Nanobody mutations against a Seonamhaeicola carboxypeptidase-like regulatory domain-containing protein

This site posed a mixed chemical problem. The target, a carboxypeptidase-like regulatory domain-containing protein from Seonamhaeicola, presented a greasy helical stretch beside strands with backbone groups available for hydrogen bonding and scattered charged side chains. A nanobody had to cover the nonpolar surface while satisfying the polar groups. All structures and binding outcomes here were computed, and none was measured.

Target sequence: MKTIKLLLLLFFVGNSYLHAQKITGKVSSSKKGLHAVKVYLKGTAKESTTDKSGLFTIENVEPGTYTIVASYDGYKNVEKEITVEGHVTIIRLVLKEDES

Starting nanobody: QVQLQESGGGLVQAGGSLRLTCALSERPSGLNSEGWFRQPPGKEREFVASLRLSGGITHYTDSVKGRFTISRDNAENTLYLQMNSLKTEDTAVYYCAALVRRPNDENLYTLYWGQGTQVTVSS

Predicted complex (target, then binder):
């Protein structure tokens, strides 16, 4: 099995053309996109705000594992662990109203 | 983890044809869609064509409709782009792409692409 040698080869090739990755996605509640939701990677300066359709993009993300957070007034925060490992990570986040 | 290798690029005169090939090393369990992107000189990477594995649904950017055809050989785990009636504006690096749904999370996908193959269309 050449799995270890293949991984080392990919490491060298990947470093030759490695580019910052991006995260894109949609924030919704009850299948409706939510406008102006703050979306950020915990412990970093990386953040975005959703558009009128609930879509967001976070640019220039280094590969790694992060906690992505969606925060919106009147809703419970959503936190989700994600791994950024391809070229684009695509995620849907669903918020629930804070009914207290 | 998903490995894609493009081939079939080259130099061709306008009006000519090329067929691009993309081999996936192994079919990932969550493979949802495959497609082609291209990066023209001095421009950003742009969508060309896609094929959704479920149902075989295809989409094309307007500038290639009727000239390019995306197809897949499931037995060989290989994606094709047949490019006919090539124009100088089709000159670009062409990238094969795979959209993979992450296991146990219907809301998380990753897009992978290869290193690209150069297509040059001369007048």
């Amino acid at each position: 099995m050449k799995t270890i040698k293949l991984l080392l080869l990919l490491f060298f090739v990947g470093n030759s053309y490695l580019h910052a990755q991006k995260i894109t996605g949609k924030v919704s509640s009850s299948k409706k996109g939510l406008h102006a939701v703050k979306v950020y990677l915990k412990g970093t300066a990386k953040e975005s705000t959703t558009d009128k359709s609930g879509l967001f993009t976070i640019e220039n993300v280094e590969p790694g594992t992060y906690t992505i957070v969606a925060s919106y007034d009147g809703y419970k925060n959503v936190e989700k662990e994600i791994t950024v490992e391809g070229h684009v990570t695509i995620i849907r986040l669903v918020l629930k109203e804070d009914e207290s | 983890q998903v490995q894609l290798q493009e081939s079939g690029g080259g130099l061709v005169q306008a009006g000519g044809s090329l067929r691009l090939t993309c081999a996936l090393s192994e079919r990932p369990s969550g493979l949802n869609s495959e497609g082609w992107f291209r990066q023209p000189p001095g421009k950003e990477r742009e969508f060309v064509a896609s094929l959704r594995l479920s149902g075989g649904i295809t989409h094309y950017t307007d500038s290639v409709k009727g000239r390019f055809t995306i197809s897949r050989d499931n037995a060989e785990n290989t994606l094709y782009l047949q490019m006919n009636s090539l124009k100088t504006e089709d000159t670009a690096v062409y990238y094969c792409a795979a959209l993979v749904r992450r296991p146990n999370d219907e809301n998380l996908y990753t897009l992978y692409w290869g290193q690209g193959t150069q297509v040059t269309v001369s007048s």

Numbering is sequential along each chain, not by an antibody scheme. At the start, the binder's CDR3 ran along the target strand from His87 to Arg92, pairing backbone to backbone. Each trial mutated the parent, meaning the best design so far, and was compared with it.

Trial 1 changed asparagine 107 to arginine and leucine 111 to phenylalanine, both in CDR3, and predicted binding was weaker than the parent's. Asn107 had paired with the backbone of target Arg92, and Leu111 with that of His87 and Val88. The variant could not be placed reliably on the target, and the two mutations' effects could not be separated.

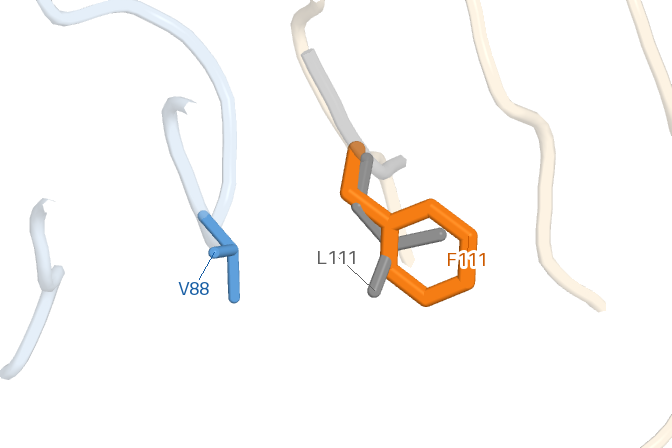
Leucine 111 to phenylalanine beside target Val88, with the old side chain gray, the new one orange and target residues blue. Here and below, any dashes link polar atoms that lie close in one sampled model; the text goes by what most predictions agree on, which may be fewer bonds.

Trial 2 changed leucine 111 to isoleucine, which the model estimated to diminish binding. Leu111 had rested against target Val88, but the variant's binding position was uncertain. Isoleucine is similarly hydrophobic but branches nearer the backbone, so shape may have mattered here.

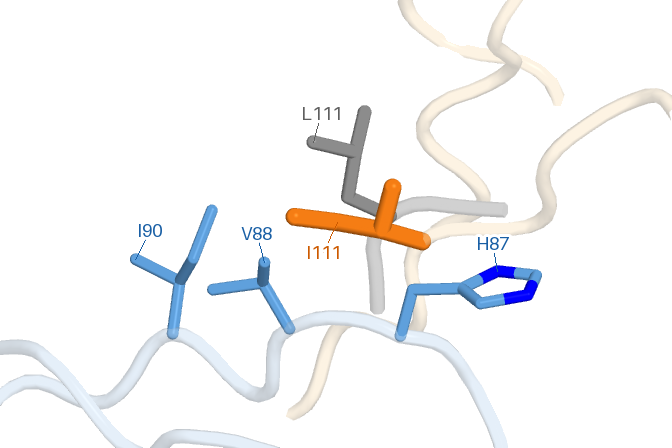
Leucine 111 to isoleucine near target His87, Val88 and Ile90, with the variant laid onto the parent's pose.

Trial 3 took leucine 99 to valine in CDR3, which greatly improved predicted binding. Leu99 had only grazed target Ile90, and Val99 only grazed Leu10, while binder Thr110 gained packing against Glu85. These small changes did not explain so large a gain, though a shorter side chain may have let the loop settle better. This variant became the parent.

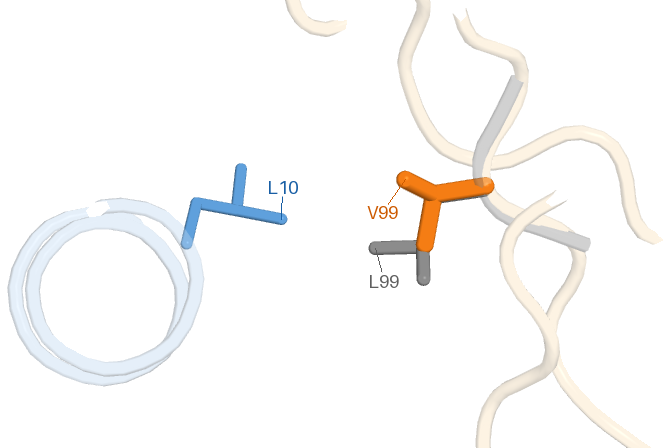
Leucine 99 to valine near target Leu10, with the old binder laid onto the new pose.

Trial 4, asparagine 32 to leucine in CDR1 with arginine 52 to valine in CDR2, seemed to diminish modelled affinity sharply. Asn32 had brushed target Leu6, and Arg52 had packed and hydrogen-bonded with Thr3. Neither replacement kept a stable contact. Binder Trp113 also left Val88, although Arg102 gained a hydrogen bond to Thr89. Neither mutation could be blamed individually.

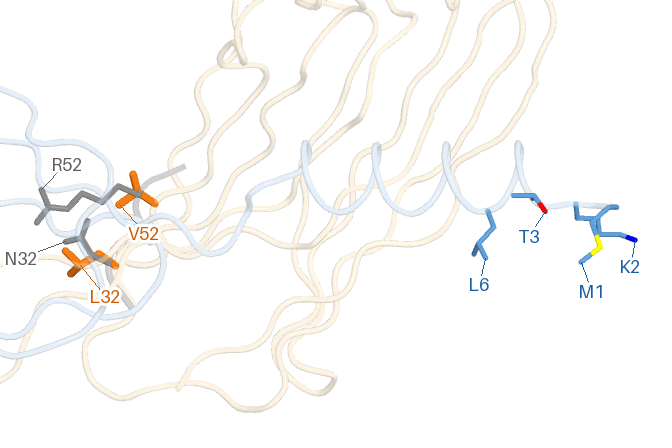
Asparagine 32 to leucine and arginine 52 to valine near target Met1, Lys2, Thr3 and Leu6.

Trial 5 changed asparagine 107 to tyrosine, and predicted binding strength fell below the parent's. Tyrosine kept the same hydrogen bonds and packing with target Arg92, so the contacts did not account for the loss.

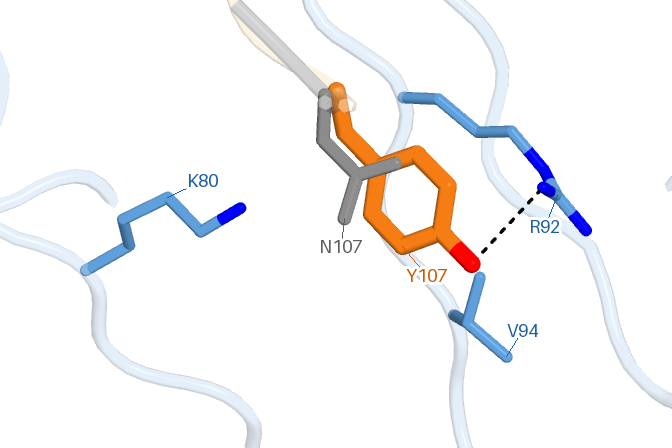
Asparagine 107 to tyrosine near target Lys80, Arg92 and Val94.

Trial 6 changed tyrosine 109 to arginine in CDR3, and the model estimated little change in binding. Arginine kept the backbone pairing with target Ile90 but gave up the ring's packing on Leu6, and binder Arg52 lost its hydrogen bond to Thr3. Neither lost contact appeared essential, and the parent was kept.

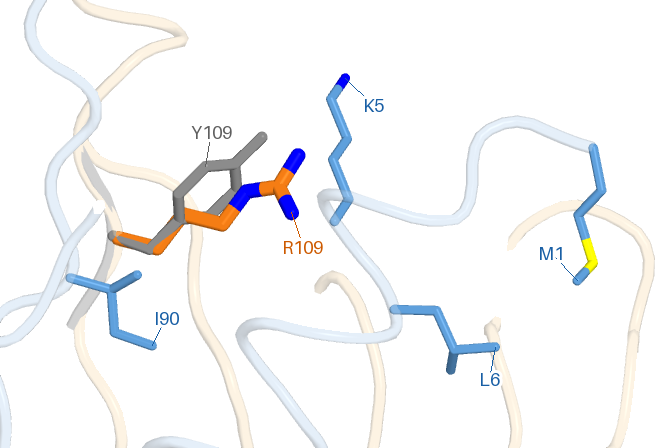
Tyrosine 109 to arginine near target Met1, Lys5, Leu6 and Ile90.

Trial 7 took tyrosine 109 to glycine, which greatly worsened predicted binding. The backbone bond to target Ile90 survived, but the Leu6 packing went and the neighboring loop rearranged. Binder Asp105 lost its salt bridge to Lys80 and Asn107 left Arg92 for Ile91, while Glu106 and Leu108 made new backbone hydrogen bonds. Since arginine had been tolerated, glycine's flexibility was a likelier cause than the missing ring.

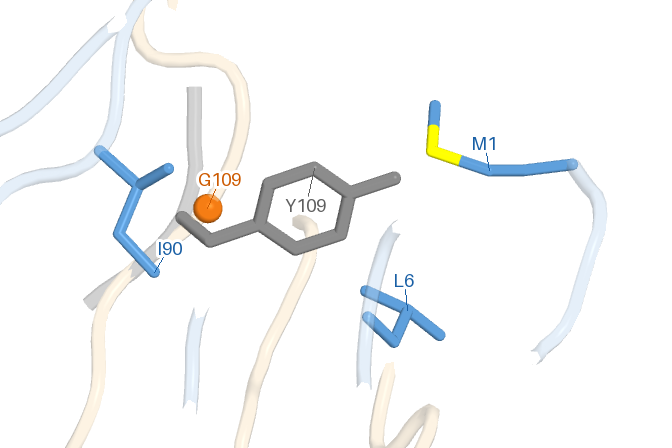
Tyrosine 109 to glycine near target Met1, Leu6 and Ile90.

Trial 8, arginine 102 to histidine in CDR3, seemed to reduce modelled affinity. Arginine had formed a salt bridge with target Glu85 and a hydrogen bond to the Thr83 backbone. Histidine, shorter and mostly uncharged, held no lasting contact, which probably explained the loss. Binder Thr110 also shifted from Glu85 to Gly86, and Arg52 left Thr3.

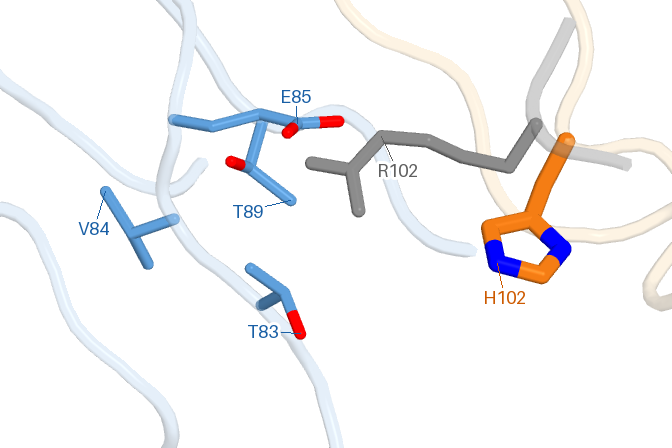
Arginine 102 to histidine near target Thr83, Val84, Glu85 and Thr89.

Trial 9 combined leucine 111 to isoleucine with tyrosine 112 to lysine, and predicted binding was far weaker than the parent's. Leu111 had packed between target Val13 and Val88, and neighboring Tyr112 had covered Gly86. No dependable binding position emerged. The isoleucine had already been unfavorable alone, so the lysine's share was unknown.

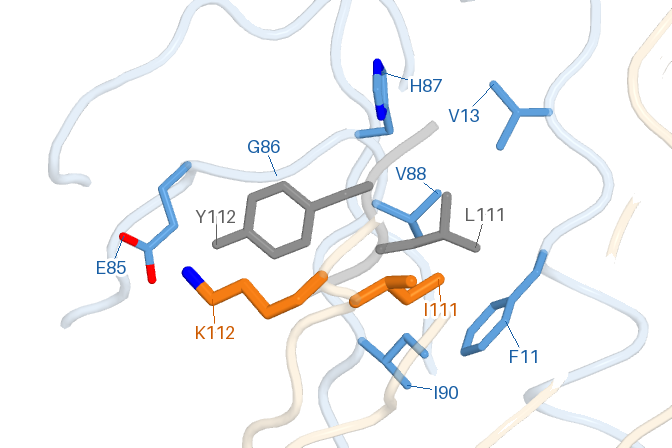
Leucine 111 to isoleucine and tyrosine 112 to lysine near target Val13, Gly86, His87 and Val88.

Trial 10 changed asparagine 32 to threonine, which the model estimated to leave binding about the same. The faint contact with target Leu6 disappeared, suggesting that it had contributed little. The mutation was not kept.

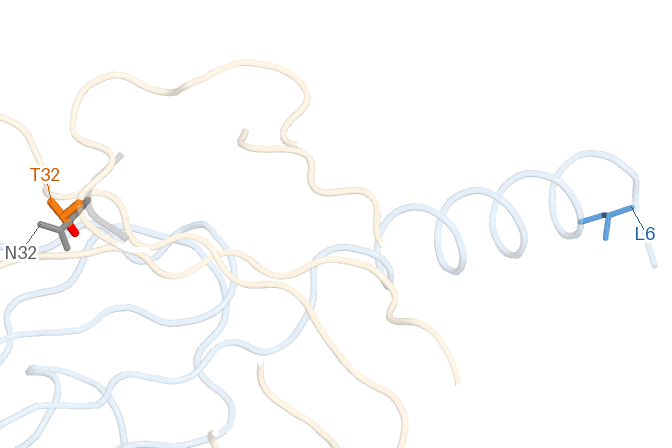
Asparagine 32 to threonine near target Leu6.

Trial 11 took arginine 52 to glutamine, which left predicted binding essentially alone and was not adopted. The hydrogen bond and packing with target Thr3 both vanished, so losing them was probably not enough to explain trial 4. Polar replacements had been tolerated singly at positions 32 and 52, whereas the hydrophobic pair had not.

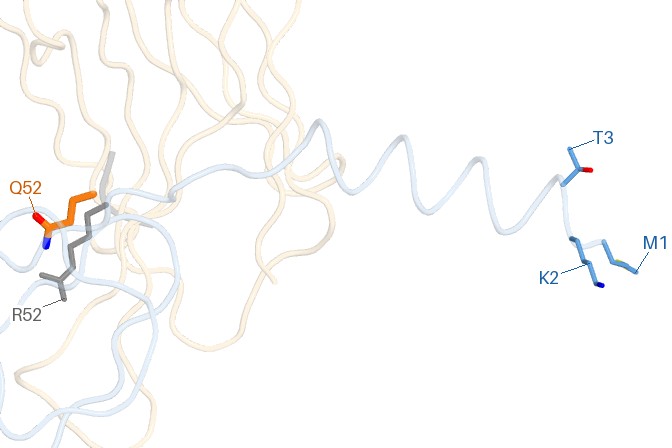
Arginine 52 to glutamine near target Met1, Lys2 and Thr3.

Trial 12, histidine 59 to tyrosine in CDR2, seemed to leave modelled affinity intact. Histidine had leaned on Leu7 of the target helix, and tyrosine made no persistent contact. That packing appeared dispensable, and the parent stayed unchanged.

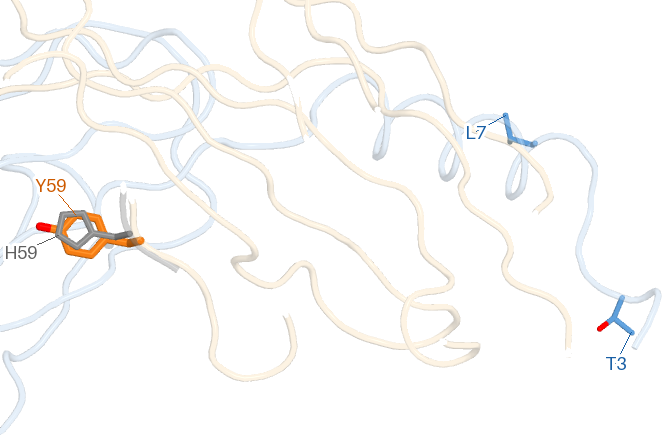
Histidine 59 to tyrosine near target Thr3 and Leu7.

Trial 13 changed tyrosine 112 to phenylalanine, and predicted binding strength was lower than the parent's. Both rings lay against target Gly86, so the contacts offered no explanation. The missing hydroxyl may have helped in some indirect way.

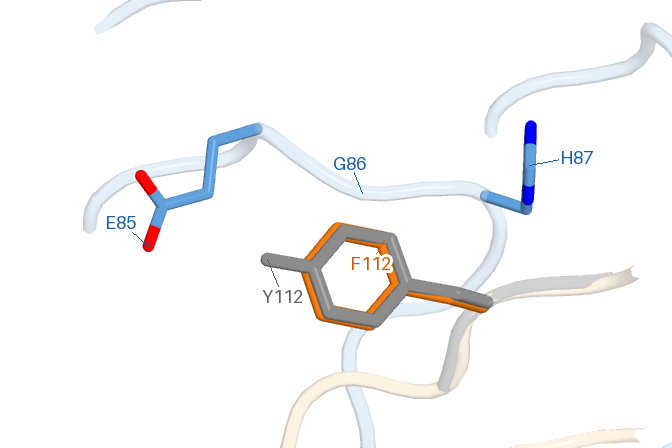
Tyrosine 112 to phenylalanine near target Glu85, Gly86 and His87.

Trial 14 changed serine 33 to isoleucine in CDR1, and the model estimated no real change in binding. Serine had scarcely reached target Leu6, whereas isoleucine packed against Leu6 and Leu10. The chemistry suited the greasy helix, but the added contact brought no evident benefit and the mutation was dropped.

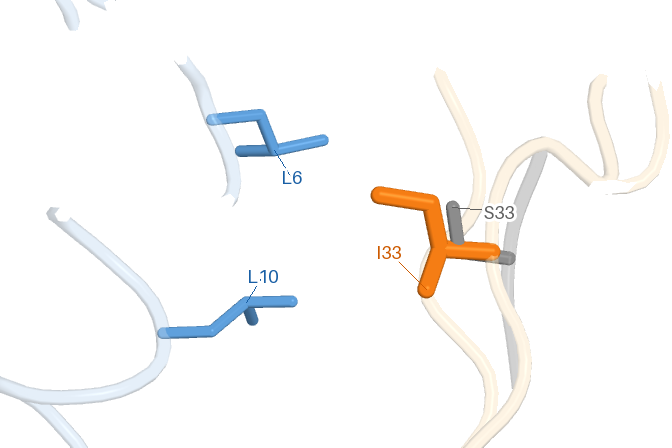
Serine 33 to isoleucine near target Leu6 and Leu10.

Trial 15 took tyrosine 109 to tryptophan, which improved predicted binding. Tyrosine had packed on target Leu6. Tryptophan packed instead on Ile90 while keeping the backbone bond to it, so its broad ring plausibly reinforced the strand pairing. The gain came despite binder Arg52 leaving Thr3 and Trp113 leaving Val88. This variant became the parent.

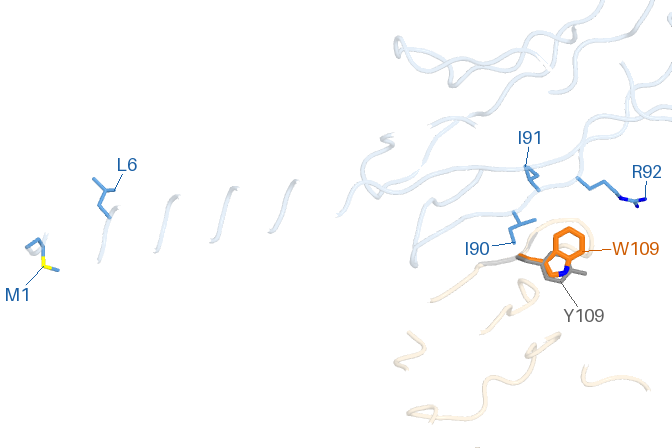
Tyrosine 109 to tryptophan near target Leu6, Ile90, Ile91 and Arg92.

Trial 16, threonine 110 to histidine with tyrosine 112 to tryptophan in CDR3, seemed to enhance modelled affinity. Thr110 had only packed against target Glu85. Histidine added a hydrogen bond to that residue's backbone, along with packing and a hydrogen bond at Thr89. Trp112 extended the old Gly86 contact across Glu85 and His87. Elsewhere, binder Glu44, Phe47 and Arg52 gained packing on Asn15, Leu7 and Thr3 respectively, while Arg102 lost its Thr83 bond and Glu85 packing but kept the salt bridge. Fuller coverage of the target loop probably helped, though neither mutation could be credited alone. Both were kept.

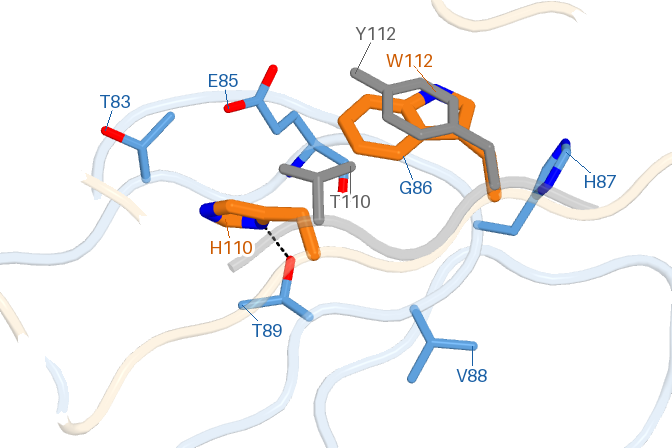
Threonine 110 to histidine and tyrosine 112 to tryptophan near target Glu85, Gly86, His87 and Thr89, with the old binder laid onto the new pose.

That variant was the best overall, carrying Val99, Trp109, His110 and Trp112. It was predicted to bind far better than the starting design, with a confidently modelled interface.

Final nanobody: QVQLQESGGGLVQAGGSLRLTCALSERPSGLNSEGWFRQPPGKEREFVASLRLSGGITHYTDSVKGRFTISRDNAENTLYLQMNSLKTEDTAVYYCAAVVRRPNDENLWHLWWGQGTQVTVSS

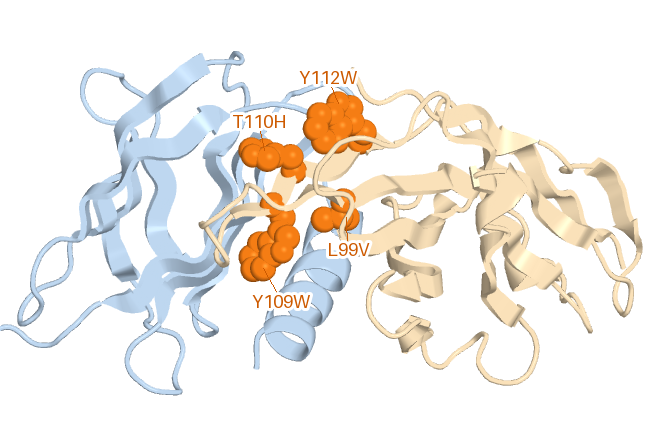
The whole final complex, with the target pale blue, the binder pale orange and side chains that differ from the start as orange spheres.

The predictions favored a CDR3 paired with the target strand through binder positions 107, 109 and 111, with asparagine at 107, tryptophan on target Ile90 at 109, and leucine on Val88 at 111. They also favored the smaller valine at 99, a long positive side chain at 102 for target Glu85, and histidine at 110 together with tryptophan at 112 over the Glu85 to His87 stretch. Other binder contacts were never tested by mutation: Asp105 and Glu106 met target Lys80 and Lys2, Leu108 packed on Ile82 and Ile91, and framework Phe37, Phe47 and Trp113 covered hydrophobic helix residues.

Single mutations in CDR1 and CDR2 made little predicted difference. The predictions argued against glycine at 109, isoleucine at 111, tyrosine at 107, histidine at 102, phenylalanine at 112, and the pairing of leucine at 32 with valine at 52.